# Tuning an antibody Fv against a mycobacterial phosphopantetheine-binding protein

The target is a phosphopantetheine-binding protein from Mycobacterium montefiorense, or possibly one domain of it. The site spans helices and connecting loops, with a mix of hydrophobic, polar and acidic side chains.

Target sequence: MSENEIPQLTTDLEIDDLGLSSVQTLELLAYIEESADVSLSQHALMTVETIADLAALVSSTMSETS

Starting Fv: VH: QVQLVQSGAEVKKPGSSVKVSCKASGGTFSDLAISWVRQAPGQGLEWMGWILASNGATNYAQKFQGRVIITADESSNTAYMELNSLKSEDTAVYYCAKQKRGAFAKIFGGPLLPFDIWGQGTMVTVSS VL: DIVLTQTPLSLPVSLGDQASISCRSSQSLLHSDGYILFHWYLQKPGQSPKLLIYKVSNRASGVPDRFSGSGSGTDFTLKISRVEAEDLGVYFCSQVTHDSPSTFGAGTKLELK

A model of the two together, with the target as the first chain:
């Protein structure tokens, strides 16, 4: 999986500013896990604040499985 | 911006209890994770426990387990810390602090992020 | 429990000096998921602590860029490129882990010579 295929988003946008409900947030997480074929640690997810944080976690998790 | 305002200083005798309040304003109270941290005179900071205002879930440091009770009252936007069986070594400034929380921390519980907003502190003096 | 050891305990400076404060952890703070929950707080005289730097190197809102944090594993450093009067006070390092209580260093007092 090439890093060039990851969409570029505004890096300092806080995920809480998206206004998602808890259900919508879990749906987003499930979509990301399915799309990237990863299992994201709940422990690590609790440290995520921004879109950049989430992207970094996904990328690092994908690297660990190769 | 969330602000945390604490109740006033207290003087207590050994063996008694103290209950310190922490009123939140600004933001949504049910989104808050509140920790209590104390600072004895001339000493560093010591974490006591946290509460999730959304559901009342708590976690206490082992040193304080059985003596500390942390509660939250959504109707008054106030968290409380009660410390029982006071000893002279409990003399300290007691702070409440809001932990930073992300969207996932609200769902999965347990704050793992730093304390970004602090109350002004409440001096509790325990003397005979 | 994770012990954080700060050095020095007192750091006298002149305004405009560069300052460097160290914090060493009794065990690695690098989680298997690749994150480090290590933070710096500043407590000015008569005030409550304020968050300065979180997750090793991220400046909190309103913190000027003369503050920088670095480190990995067990060794962490806070640097101030040019000390200003508003920077005086006690600096605390801190860690948060899932499996143990949050702990703080004993503090480093940044004070005028």
């Amino acid at each position: 999986m090439s890093e060039n295929e990851i969409p570029q988003l505004t890096t300092d946008l806080e995920i809480d500013d998206l206004g998602l409900s808890s259900v919508q947030t879990l749906e987003l997480l499930a979509y990301i896990e399915e799309s990237a074929d990863v299992s994201l640690s709940q422990h690590a997810l609790m440290t995520v604040e921004t879109i950049a944080d989430l992207a970094a976690l996904v990328s690092s998790t994908m690297s660990e499985t190769s | 911006q969330v602000q945390l305002v604490q109740s006033g200083a207290e003087v207590k005798k050994p063996g008694s209890s103290v209950k310190v309040s922490c009123k939140a304003s600004g933001g949504t109270f049910s989104d808050l994770a509140i920790s209590w941290v104390r600072q004895a005179p001339g000493q560093g900071l010591e974490w006591m426990g946290w509460i999730l205002a959304s559901n009342g879930a708590t976690n206490y440091a082992q040193k304080f387990q059985g003596r500390v009770i942390i509660t939250a009252d959504e109707s008054s936007n106030t968290a409380y810390m009660e410390l029982n069986s006071l000893k002279s070594e409990d003399t300290a400034v007691y702070y409440c602090a809001k932990q930073k929380r992300g969207a996932f921390a609200k769902i999965f519980g347990g704050p793992l992020l730093p304390f970004d907003i602090w109350g002004q502190g409440t001096m509790v003096t325990v003397s005979s | 429990d994770i012990v954080l050891t700060q050095t020095p305990l007192s750091l006298p400076v002149s305004l405009g000096d560069q300052a460097s404060i160290s914090c060493r952890s009794s065990q690695s703070l690098l989680h298997s998921d690749g994150y480090i929950l290590f933070h710096w707080y500043l407590q000015k005289p008569g005030q409550s602590p304020k968050l300065l730097i979180y997750k090793v190197s991220n400046r909190a809102s309103g913190v000027p860029d003369r503050f920088s944090g670095s480190g990995s594993g067990t060794d962490f450093t806070l640097k101030i490129s040019r000390v200003e009067a508003e920077d005086l006070g006690v600096y605390f390092c801190s860690q948060v882990t899932h499996d143990s209580p949050s702990t703080f260093g004993a503090g480093t007092k940044l004070e005028l010579k």

All structures and outcomes here are computed from predicted complexes and their interfaces; nothing is measured. Numbering is sequential along each chain, and "the parent" means the best design so far.

## 1. VH R101→K + G102→D + F108→L

All three positions lie in CDR-H3. The starting Fv cannot be placed reliably on the target, so their contacts are unknown. The mutant scores below the parent. Its placement is also uncertain, leaving no structural explanation.

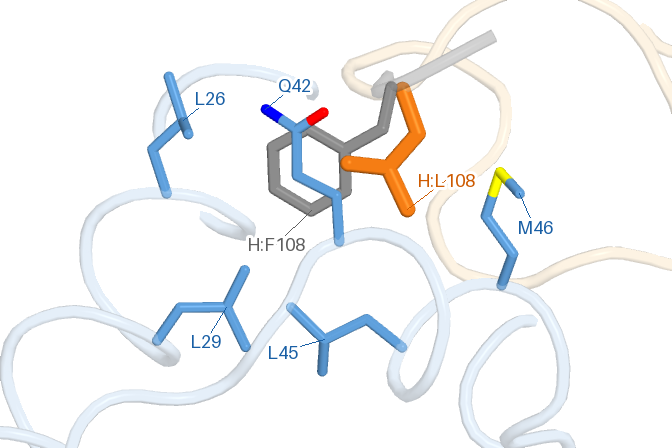
VH F108→L near target L26, L29, L45 and M46, with the old side chain gray, the new one orange and target residues blue. Each close-up shows one of several predicted models, with close polar atoms joined by dashes; the text goes by what most predictions agree on, which may be fewer bonds.

## 2. VH F108→N + VH L113→T + VL Y35→F

Two hydrophobic CDR-H3 residues turn polar, and a CDR-L1 tyrosine loses its hydroxyl; none has known partners. The calculation disfavors the combination. No dependable complex emerges, and the three effects cannot be separated.

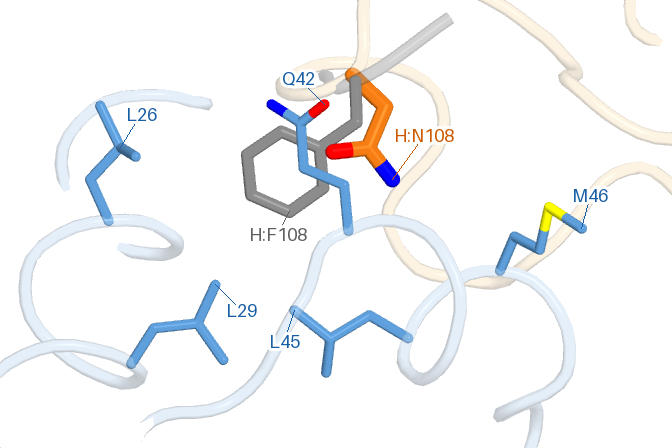
VH F108→N beside target L26, L29, Q42, L45 and M46.

## 3. VH F108→Q

The same phenylalanine, its contacts still undefined, becomes glutamine. This mutant is less likely to bind, by the model. Its binding mode is unresolved, though the result suggests that a polar amide is a poor substitute for the ring.

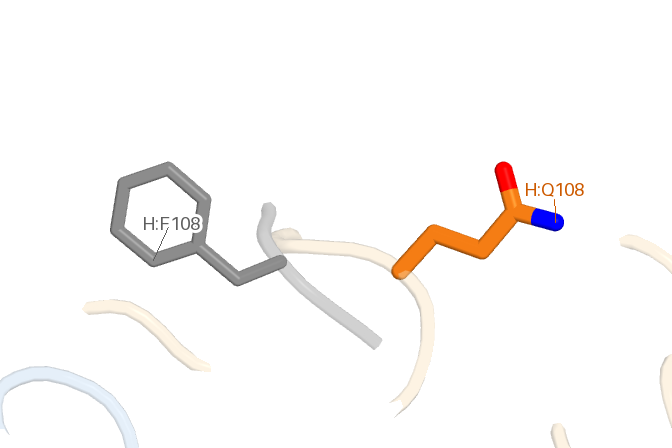
VH F108→Q, with the old binder laid onto the new pose and no target residue near enough to draw.

## 4. VH A105→G

This removes a methyl group from a CDR-H3 position with no assignable contacts. The mutant is far more likely to bind, by the model, and becomes the parent.

The Fv now has a defined placement, yet VH G105 only grazes target M46. Glycine may let the loop adopt a shape that alanine resists, or the methyl may have obstructed a close approach.

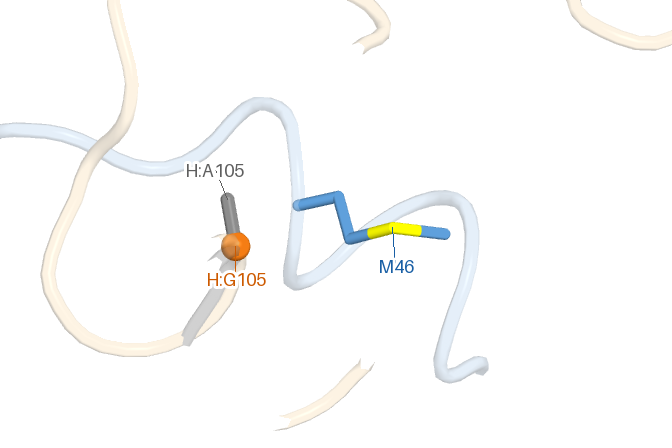
VH A105→G next to target M46.

## 5. VH A103→K

In CDR-H3, VH A103 rests against target I15 and D16. Lysine is predicted to strengthen binding and is carried forward.

It keeps those contacts, reaches target T25 and hydrogen-bonds to the backbone of target L20. Nearby, VH F104 gains target I15 while VH F108 loses target L29. The benefit probably comes from reach: a long side chain can pack along the surface and still deliver its amine to a backbone carbonyl.

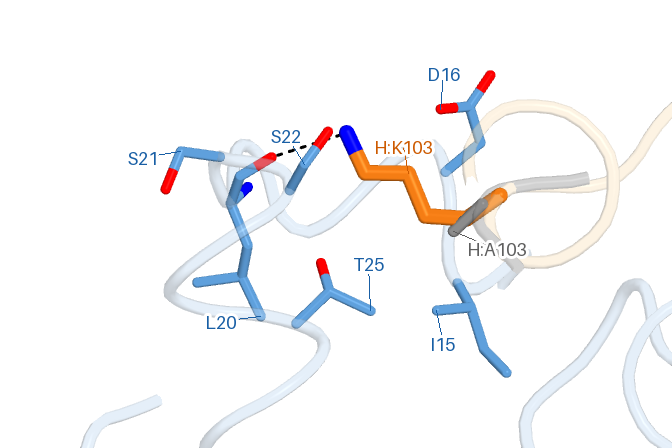
VH A103→K among target I15, D16, L20 and T25.

## 6. VH G110→Q + VH P114→R + VL Y35→F

In CDR-H3, G110 brushes target M46 and P114 has no consistent partner, while VL Y35 lies against target H43, A44 and T47. The triple mutant is expected to be a much stronger binder and takes over as parent.

VH Q110 packs against target M46, VH R114 forms a salt bridge with target E49, and VL F35 retains only target T47. VH K100 gains a salt bridge to target E14 and contact with E49, VH K106 settles against target D16, and VH F104 loses target I15. Better charge pairing with this acidic surface is a plausible explanation, but this mutant alone cannot apportion credit.

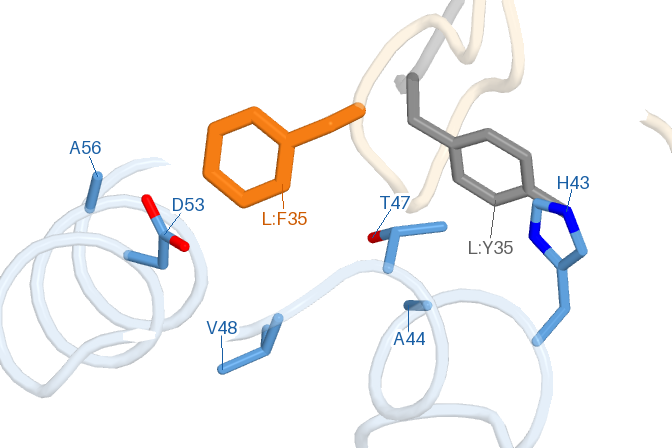
VL Y35→F near target H43, A44 and T47.

## 7. VH F108→Y

VH F108 now sits against target L26, Q42, L45 and M46. Tyrosine scores about level with the parent, which stays. The new ring loses target L26 but keeps the rest, suggesting that the aromatic surface does the work and the hydroxyl offers no net gain.

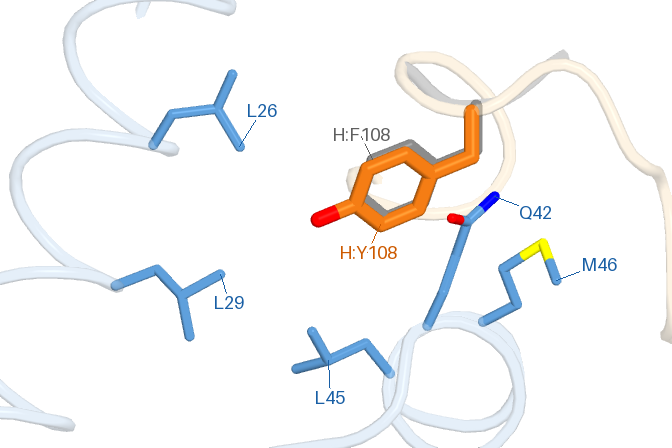
VH F108→Y with target L26, Q42, L45 and M46.

## 8. VH K103→A

This reversion removes the lysine that contacts target I15, D16 and T25 and bonds to the L20 backbone. It is strongly disfavored by the calculation, so lysine stays.

Alanine keeps target I15 and makes a backbone-to-backbone hydrogen bond with target V48. VH F104 picks up target I15 and L54, and VH F108 regains target L29. However, VH K106 loses its packing and salt bridge with target D16, and VH Q110 loses target M46. The lysine thus seems to position much of the loop, and extra hydrophobic contacts do not make up for its absence.

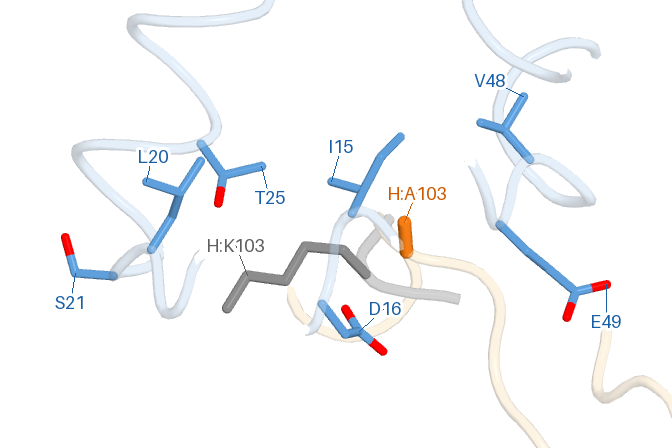
VH K103→A near target I15, D16, L20, T25 and V48.

## 9. VL F35→Y + Y54→L + K55→H

VL F35 contacts target T47, and framework residue VL Y54 skims target E49. In CDR-L2, K55 forms salt bridges with target E49 and D53 and hydrogen-bonds to the T47 backbone. The mutant scores far below the parent.

VL H55 only brushes target E49, VL L54 has no lasting contact, and VL Y35 lightly touches target A44, T47, D53 and L57. VH K100 also loses target E49, and VL D33 its hydrogen bond to target S41. Replacing lysine with a shorter, mostly neutral histidine is the likeliest cause, although that mutation is not tested alone.

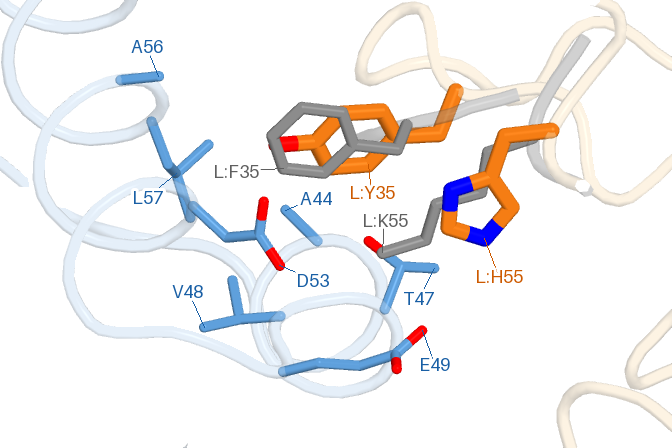
VL F35→Y + K55→H around target T47, E49 and D53.

## 10. VL H31→Y

This CDR-L1 histidine leans on target H43. Predicted binding is essentially unchanged with tyrosine, and the parent is kept. VL Y31 contacts target T47 instead, while VL D33 trades its hydrogen bond to target S41 for packing against L57. These shifts may simply cancel.

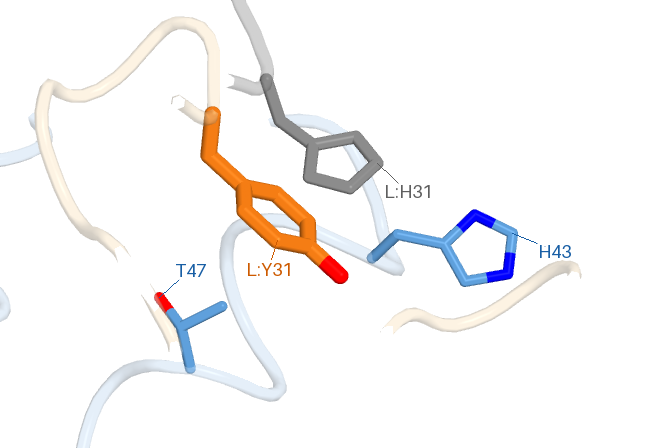
VL H31→Y with target H43 and T47.

## 11. VL F35→Y

The hydroxyl returns, by itself, to the ring that touches target T47. The calculation shows no real preference, so phenylalanine remains. Tyrosine makes the same contact, which suggests that the large changes in mutants 6 and 9 come mainly from their other mutations.

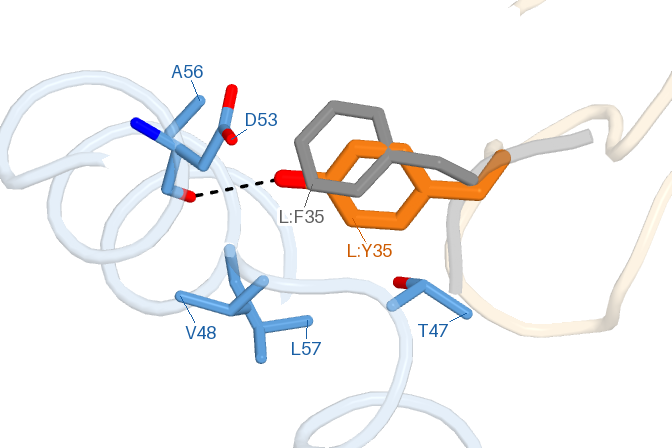
VL F35→Y beside target T47, V48, D53 and L57.

## 12. VH I107→N

In CDR-H3, I107 nestles against target S22, T25 and L26. Asparagine is predicted to weaken binding sharply, and the Fv no longer has a reliable placement. The two residues are similar in size, so the likely problem is putting a polar amide against a helix face that suits hydrocarbon.

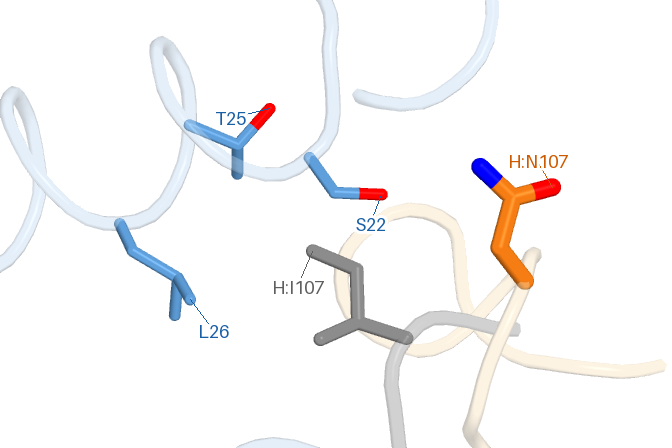
VH I107→N, with the mutant laid onto the parent's pose, near target S22, T25 and L26.

## 13. VH R114→F

The parent's arginine forms a salt bridge with target E49. With phenylalanine, the Fv is expected to be a much weaker binder. The ring still touches target E49 but cannot pair with its charge. This supports a role for arginine in mutant 6, while leaving the share of VH Q110 unknown.

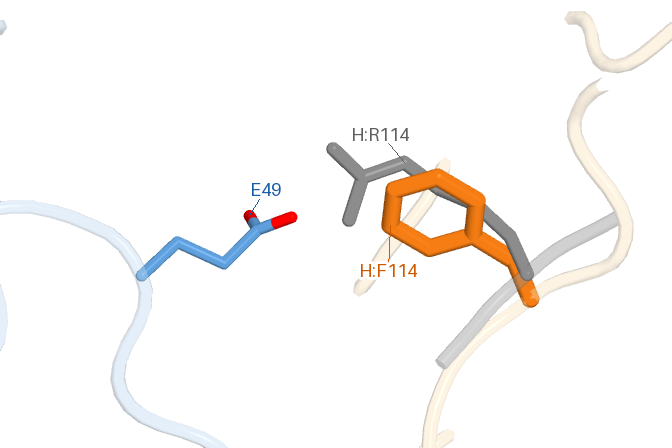
VH R114→F facing target E49.

## 14. VH F104→W + F108→R + Q110→F

In CDR-H3, F104 contacts target T25, L29, L45 and V48. VH F108 covers target L26, Q42, L45 and M46, and VH Q110 also meets that methionine. By the model, this mutant is far less likely to bind.

No trustworthy complex remains to inspect. Tryptophan may be too bulky, or arginine may put charge on a hydrophobic patch, but any of the three mutations could contribute.

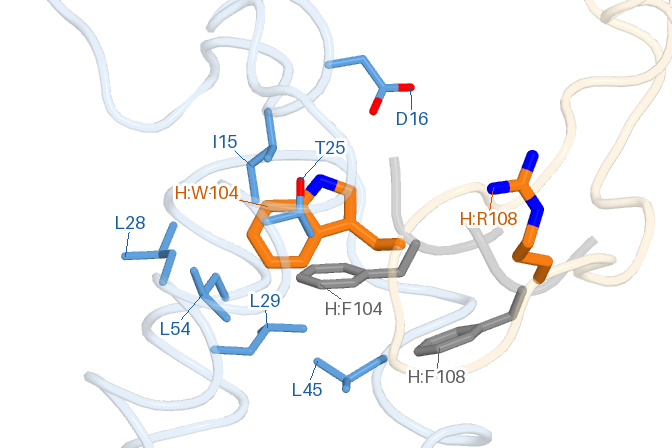
VH F104→W + F108→R near target I15, T25, L29 and L45.

## 15. VH F104→K + VL H31→Y + VL G34→E

VH F104 sits among target T25, L29, L45 and V48. In CDR-L1, H31 touches target H43, and G34 has no regular partner. The calculation heavily disfavors this set, and the binding mode becomes uncertain.

Since VL H31→Y is neutral alone, suspicion falls on burying lysine in a hydrophobic patch, or on replacing a flexible glycine with glutamate near an acidic target.

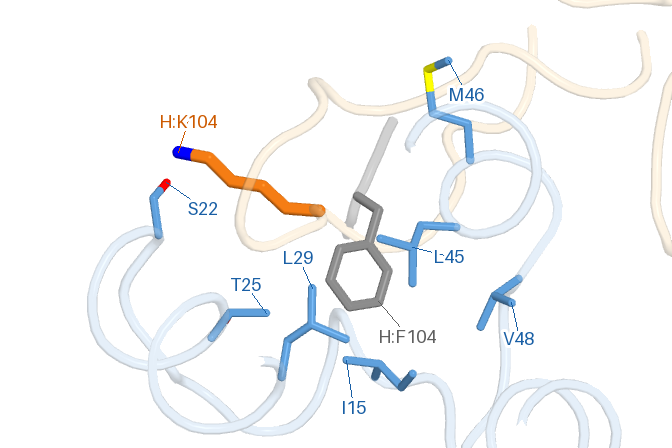
VH F104→K, with the mutant laid onto the parent's pose, among target T25, L29, L45 and V48.

## The best design and what the target wants

The best design is mutant 6, carrying VH A103→K + A105→G + G110→Q + P114→R and VL Y35→F. It scores far above the starting Fv, and its interface is predicted with confidence.

Final Fv: VH: QVQLVQSGAEVKKPGSSVKVSCKASGGTFSDLAISWVRQAPGQGLEWMGWILASNGATNYAQKFQGRVIITADESSNTAYMELNSLKSEDTAVYYCAKQKRGKFGKIFGQPLLRFDIWGQGTMVTVSS VL: DIVLTQTPLSLPVSLGDQASISCRSSQSLLHSDGFILFHWYLQKPGQSPKLLIYKVSNRASGVPDRFSGSGSGTDFTLKISRVEAEDLGVYFCSQVTHDSPSTFGAGTKLELK

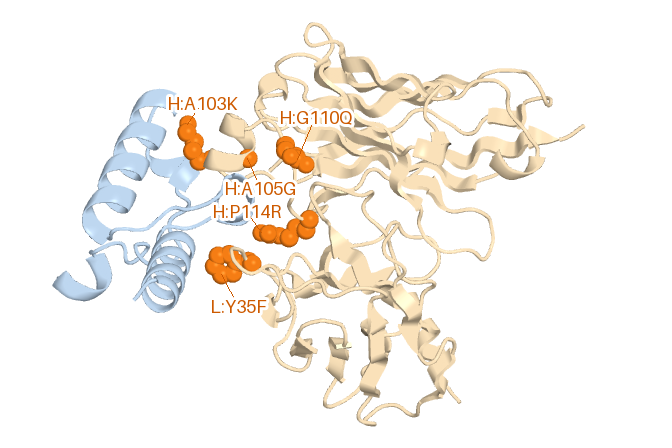
The whole final complex, with the target pale blue, the binder pale orange and side chains that differ from the start as orange spheres.

The predictions favor a hydrophobic CDR-H3 center, with VH F104, I107 and F108 covering the helical surface around target T25, L26, L29, L45 and M46. Glycine is preferred to alanine at VH 105, perhaps for room or loop shape.

Around that center, they favor long, positively charged side chains. VH K103 reaches the target L20 backbone, VH K100 and K106 pair with target E14 and D16 respectively, VH R114 with target E49, and VL K55 with target E49 and D53. Single mutations support VH K103, I107 and R114 most directly.

There is latitude for phenylalanine or tyrosine at VH 108 and VL 35, and for histidine or tyrosine at VL 31. The predictions argue against amides at VH 107 or 108 and against giving up VH K103 or R114. Less directly, the combined mutants warn against adding charge or bulk to the hydrophobic center and against replacing VL K55.